# Side-chain replacements in a nanobody against a cellobiose-specific IIa component

The target was the cellobiose-specific IIa component of the PTS system from Pectobacteriaceae: MDVETRMIELIVKSGETRSCAMEALRAARRGEWDHVDELLKMAAVALNRAQLIQTGFIGYQSKEKTNLELIVVHAQDHLMNAMLCRELAEEIIELRKDVSGVNMHMR

The starting nanobody, numbered sequentially along its chain, was: QVQLQESGGGLVQAGGSLRLSCAASGNISSSDTVGWYRQAPGKEREFVAGIYLSLTSYADSVKGRFTISRDNAKNTVYLQMNSLKPEDTAVYYCAATLSSDRTTYWGQGTQVTVSS

A model of the two together, with the target as the first chain:
Amino acid sequence: MDVETRMIELIVKSGETRSCAMEALRAARRGEWDHVDELLKMAAVALNRAQLIQTGFIGYQSKEKTNLELIVVHAQDHLMNAMLCRELAEEIIELRKDVSGVNMHMR
Amino acid sequence: QVQLQESGGGLVQAGGSLRLSCAASGNISSSDTVGWYRQAPGKEREFVAGIYLSLTSYADSVKGRFTISRDNAKNTVYLQMNSLKPEDTAVYYCAATLSSDRTTYWGQGTQVTVSS
């Protein structure tokens, strides 16, 4: 798989991660907790696939510099955004569970 | 926010051609990433072709037969499919990942059936 294909797929998978995380937040607002769990699982799968693509590319640097540095930076930006979005969504969902009594935690 | 609608699918004999269109409800610029994916029954969705700026990329199975292109004035991305084979039979989806919100949007898909 060439670098261009890897970067396009990294961008798309990162976008899927973010999409699922944001939809999980909306489902949590509606109290749809089974749907929240499914969406968070989908986000984790998409993120894992994006991270595997990233790991393969990092090892590629030793071969050559490319004039594709703009797409590489762009793809990394999408990945970092998706990672942060997922982390924050999980924290907000746990807070919403605590507020609604779903977790029943001593806090 | 954008809605994507695929069109141009249908039944075609092996060796034939089809052109798929992915029309967007909002502005899509060349800085947005658009891809075509396909899913055959019982299989996972797989990458077919993608475009970002002037960069195009293709799965090995379709190189030389399929061409992705973009018409920014029409907010539409195309997939020209030539020399179609029965193994190209699938539901074809377009996906757009917008730079503005970092989110991937999917169309509902269009069926392509290639008979032998």

All the structures and binding effects here were predicted by computation, and none was measured.

1. Once L53→Y was made in CDR2, the predicted interaction with the target was strengthened. The leucine had only grazed the target's L70, whereas the tyrosine settled against it, probably because the ring reached farther in this pose. This mutant became the template, the design on which further replacements were made.

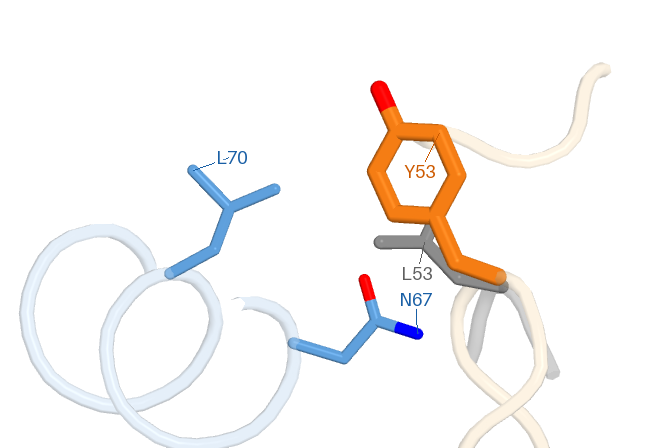
L53→Y near the target's N67 and L70, with the old side chain in gray, the new one in orange and target residues in blue. Dashes in these pictures mark polar contacts in a single prediction; the text follows the consensus of the predictions, so the two can differ.

2. Carrying Y52→I in CDR2 and T103→G in CDR3, the binder formed a much stronger predicted interaction than the template. Curiously, both positions gave up contacts. Y52 had rested on the target's L70, I71 and H74, while isoleucine only brushed I8, I11, I71 and H74. Glycine lost threonine's hydrogen bond to the target's R18.

The gains lay elsewhere: the binder's F47 met the target's I8, R102 met R18, and the T104 backbone bonded to S19. Smaller side chains may have let the binder seat better, though neither replacement could be credited alone. This became the template.

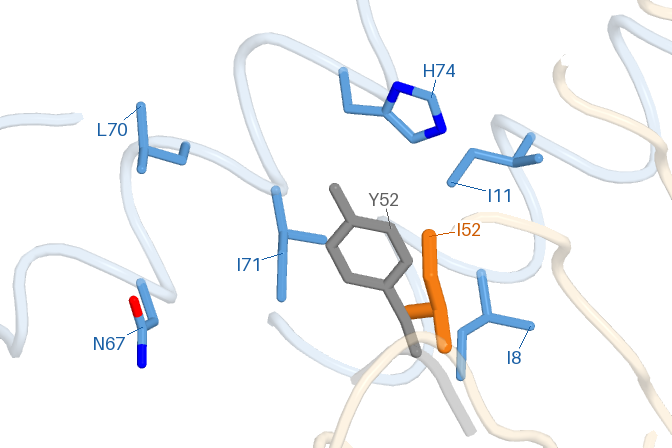
Y52→I with the target's I8, I11, L70, I71 and H74.

3. For T33→D in CDR1 with L55→I in CDR2, the computed outcome was strongly negative for binding. No reliable pose emerged. T33 had lain against the target's I8 and I11, and L55 against E4, I8 and I71. Burying a carboxylate among isoleucines was a plausible cost, but the changed branching at 55 could also have mattered. The template stayed.

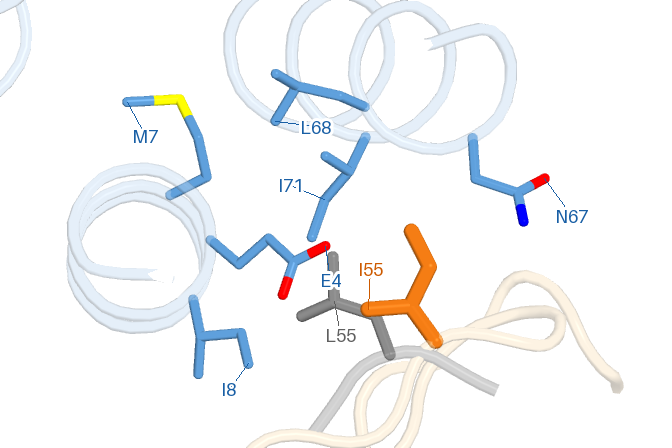
L55→I with the target's E4, I8, N67 and I71.

4. With S31→N in CDR1 and L55→Y in place, predicted binding was undermined. Position 31 kept its backbone hydrogen bond to the target's H74. The tyrosine retained the target's E4 and I71 and bonded to the backbone of N67, but let go of I8. The binder's Y37 and F47 also lost the target's V12 and I8, so the bulkier ring may have shifted the framework. We kept the template.

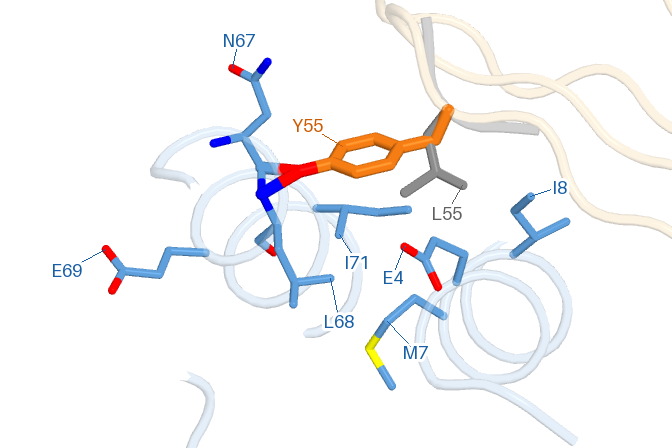
L55→Y with the target's E4, I8, N67 and I71.

5. Carrying S31→N and, in CDR2, T56→I, the binder roughly matched the template in predicted binding. The bond from 31 to the target's H74 again survived, as one would expect of a backbone contact. T56 had scarcely reached the target's E4, and isoleucine found no lasting partner. This cast suspicion on the tyrosine in the previous mutant, without proving it responsible. The template was unchanged.

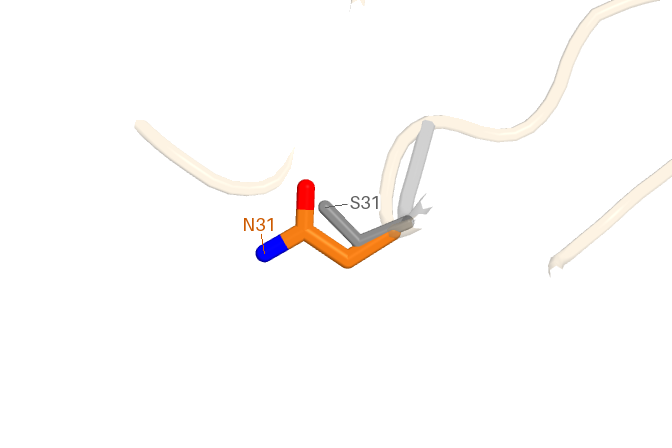
S31→N, with no target residue near enough to be drawn.

6. When S31→I and Y53→L were compared with the template, the computed outcome was positive. Position 31 lost its hold on the target's H74, but the binder's D32 now hydrogen-bonded to H74 and H78. Tyrosine 53 had by then been resting on the target's I71, and the restored leucine covered both I71 and H74. The binder's I52 also reached the target's M7.

So the side chain that suited 53 seemed to depend on its neighbors, although the two replacements were not separated. Both went into the template.

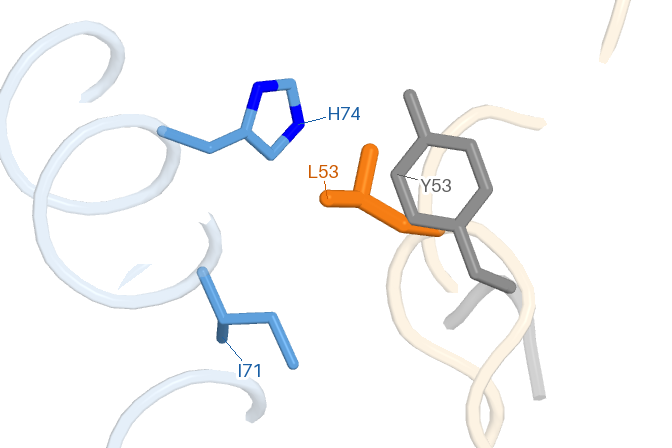
Y53→L with the target's I71 and H74.

7. Once R102→K and G103→R were made in CDR3, the modelled interaction grew stronger. Lysine lay against the target's H78 and N81, just as arginine had. At 103, where glycine had hardly made contact, arginine stretched along the target's R18, S19 and M22, hydrogen-bonded to S19 and formed a salt bridge with E23. Those contacts apparently outweighed the nearby positive charge of the target's R26. The pair was carried forward as the template.

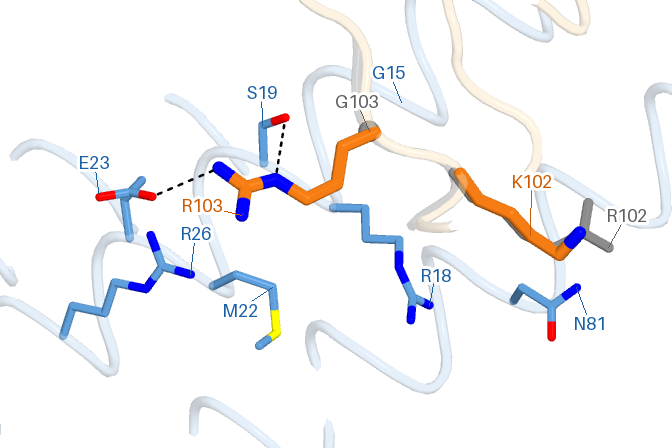
R102→K and G103→R with the target's R18, S19, M22, E23, R26 and N81.

8. Carrying G50→P in CDR2 and T97→M in CDR3, the binder was predicted to interact far more weakly than the template. It could not be placed with confidence. G50 had sat just within reach of the target's I8, and T97 against I11. Proline could have strained the backbone, or methionine could have crowded a snug site. Neither was kept.

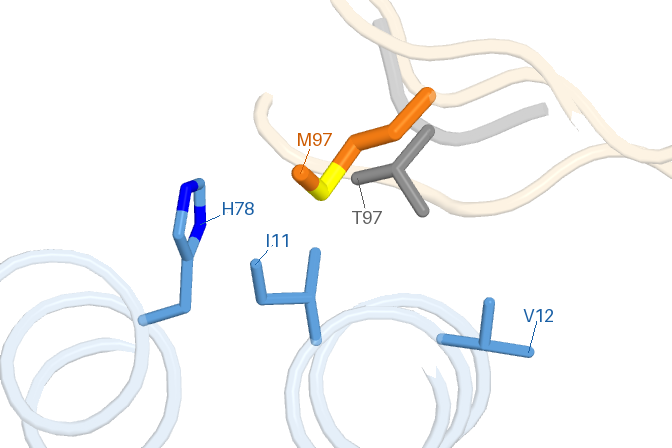
T97→M with the target's I11, V12 and H78.

9. For K102→E with T104→R, the computed outcome was heavily negative. Again there was no trustworthy pose. T104 had nestled against the target's V12, G15 and E16, with hydrogen bonds to the V12 and G15 backbone and to S19. Arginine was probably too large for so close an approach, while glutamate reversed the charge beside the target's H78 and N81. The template stood.

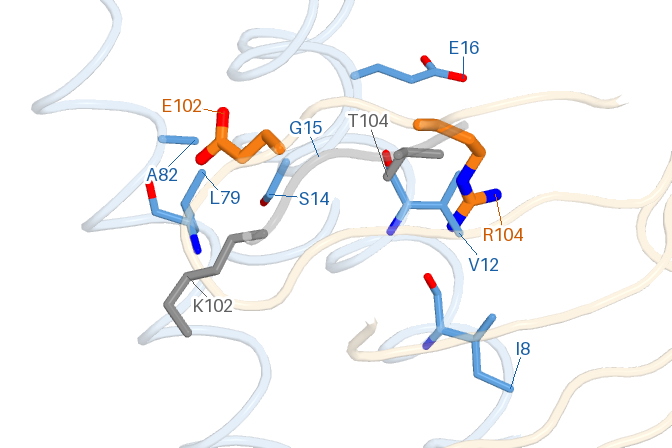
T104→R and K102→E, laid onto the template's pose, with the target's V12, G15 and E16.

10. Once I52→F was made, the predicted interaction was severely undermined. Isoleucine had fitted among the target's M7, I8, I11 and I71. Phenylalanine touched I71 and H74 instead, much as the original tyrosine had, and the binder's L53 lost those same residues. This single replacement suggested that a ring suited the hydrophobic patch poorly and displaced its neighbor. We retained isoleucine.

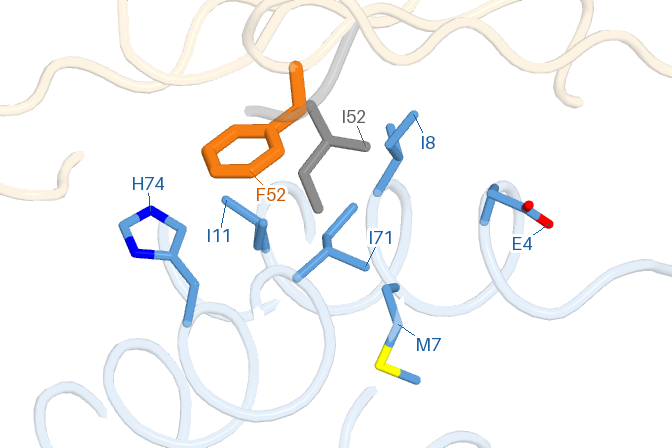
I52→F with the target's M7, I8, I11, I71 and H74.

11. Carrying R103→D, the binder had a weaker modelled interaction than the template. Aspartate made its own salt bridge, with the target's R18, but surrendered S19, M22 and E23. A new ion pair evidently did not make up for arginine's reach along the helix, and arginine stayed.

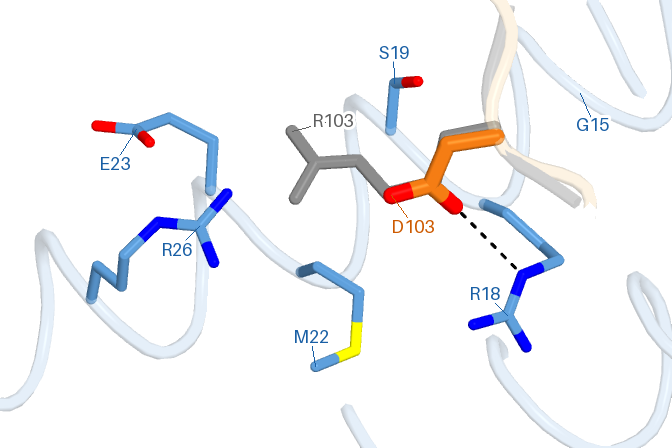
R103→D with the target's R18, S19, M22, E23 and R26.

12. Against the template, D101→S in CDR3 with R103→D gave a negative computed outcome. Serine preserved the hydrogen bond to the target's R18, which came from the binder's backbone. Aspartate 103 again paired with R18 and missed arginine's other partners, so removing a neighboring acid did not rescue it. The template was retained.

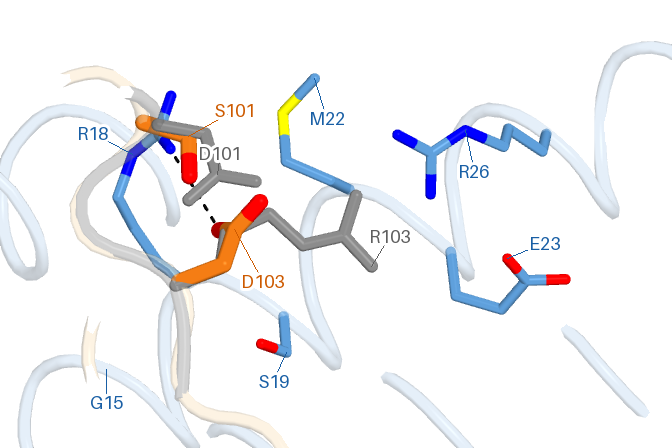
R103→D and D101→S with the target's R18, S19, M22 and E23.

13. With D32→Y in CDR1 and L55→V, predicted binding fell sharply. Tyrosine found no stable contact where aspartate had hydrogen-bonded to the target's H74 and H78. The shorter valine kept the target's I71 but lost E4. Either loss might have been decisive, and a new salt bridge from the binder's K102 to the target's D77 did not compensate. Neither replacement was adopted.

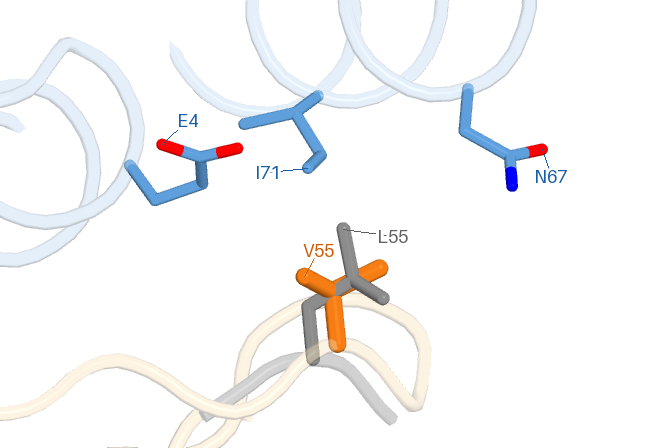
L55→V with the target's E4, N67 and I71.

14. Carrying G35→T in CDR1 and R103→E, the binder formed a far weaker predicted interaction than the template. Threonine gained contact with the target's I8, but the binder's T33 lost I11 and I52 lost M7, perhaps through crowding. Glutamate kept the target's R18, S19 and M22, including the S19 hydrogen bond, yet could not pair with the acidic E23. The template held.

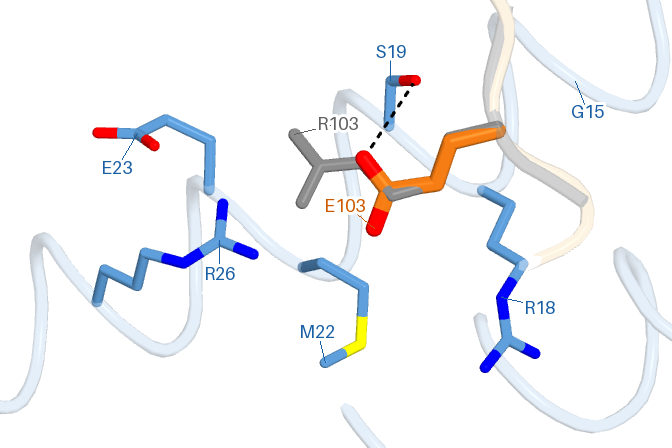
R103→E with the target's R18, S19, M22, E23 and R26.

15. For T33→W with R103→Y, the computed outcome was strongly unfavorable. Tryptophan failed to keep threonine's contacts with the target's I8 and I11, possibly for lack of room. Tyrosine covered the target's R18, S19 and M22 but made neither the S19 hydrogen bond nor the E23 salt bridge. Both replacements were dropped.

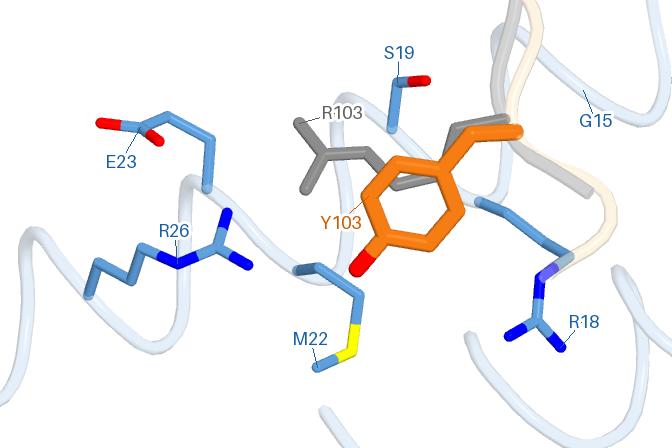
R103→Y with the target's R18, S19, M22 and E23.

16. Once S57→G in CDR2 and K102→M were made, the predicted interaction weakened. Glycine lacked the hydroxyl for serine's hydrogen bonds to the target's D2 and T5. Methionine rested on the target's H78 and N81 as lysine had, though without its charge. The visible loss was at 57, but the blame could not be divided, and the template stayed.

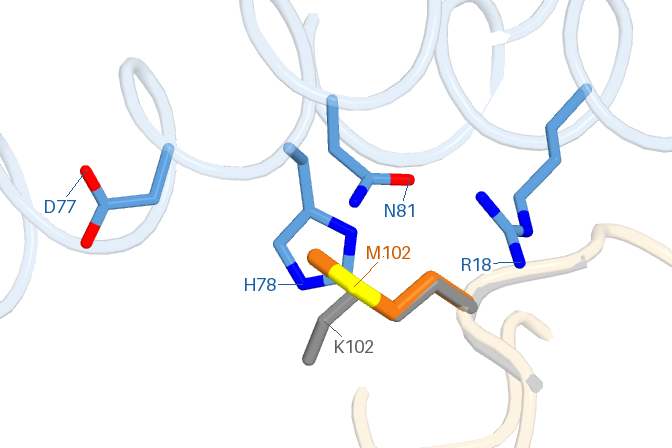
K102→M with the target's R18, D77, H78 and N81.

The best design overall was mutant 7, predicted to bind far better than the starting nanobody and to form a confidently modelled interface. It carried S31→I, Y52→I, R102→K and T103→R, with leucine restored at 53: QVQLQESGGGLVQAGGSLRLSCAASGNISSIDTVGWYRQAPGKEREFVAGIILSLTSYADSVKGRFTISRDNAKNTVYLQMNSLKPEDTAVYYCAATLSSDKRTYWGQGTQVTVSS

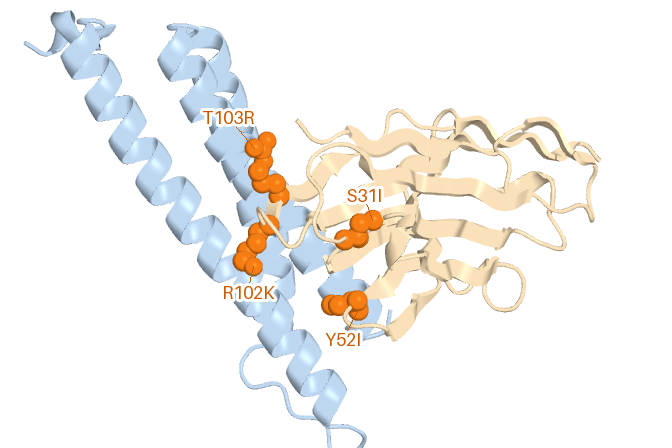
The whole final complex, with the target in pale blue, the binder in pale orange and side chains that differ from the start as orange spheres.

What, then, did the predictions favor? At the target's hydrophobic patch of M7, I8, I11 and I71, they favored modest side chains on the binder: isoleucine at 52, leucines at 53 and 55, and threonines at 33 and 97, with the framework's F47 alongside. Around it they favored short polar groups, the binder's D32 for the target's H74 and H78, and S57 for D2 and T5.

In CDR3, the preference was for a long, positive side chain at 103 that could run past the target's S19 and M22 to E23. The binder's K102 lay against the target's H78 and N81, a small T104 hugged the helix at V12 and G15, and W106 covered V12 and bonded to E16.

The clearest things to avoid, each tested alone, were phenylalanine at 52 and aspartate at 103. Added bulk at 32, 33, 35, 50, 97 or 104, acids at 33 or 102, glycine at 57 and departures from leucine at 55 also accompanied weaker predicted binding, but only in paired replacements, so those warnings were less certain.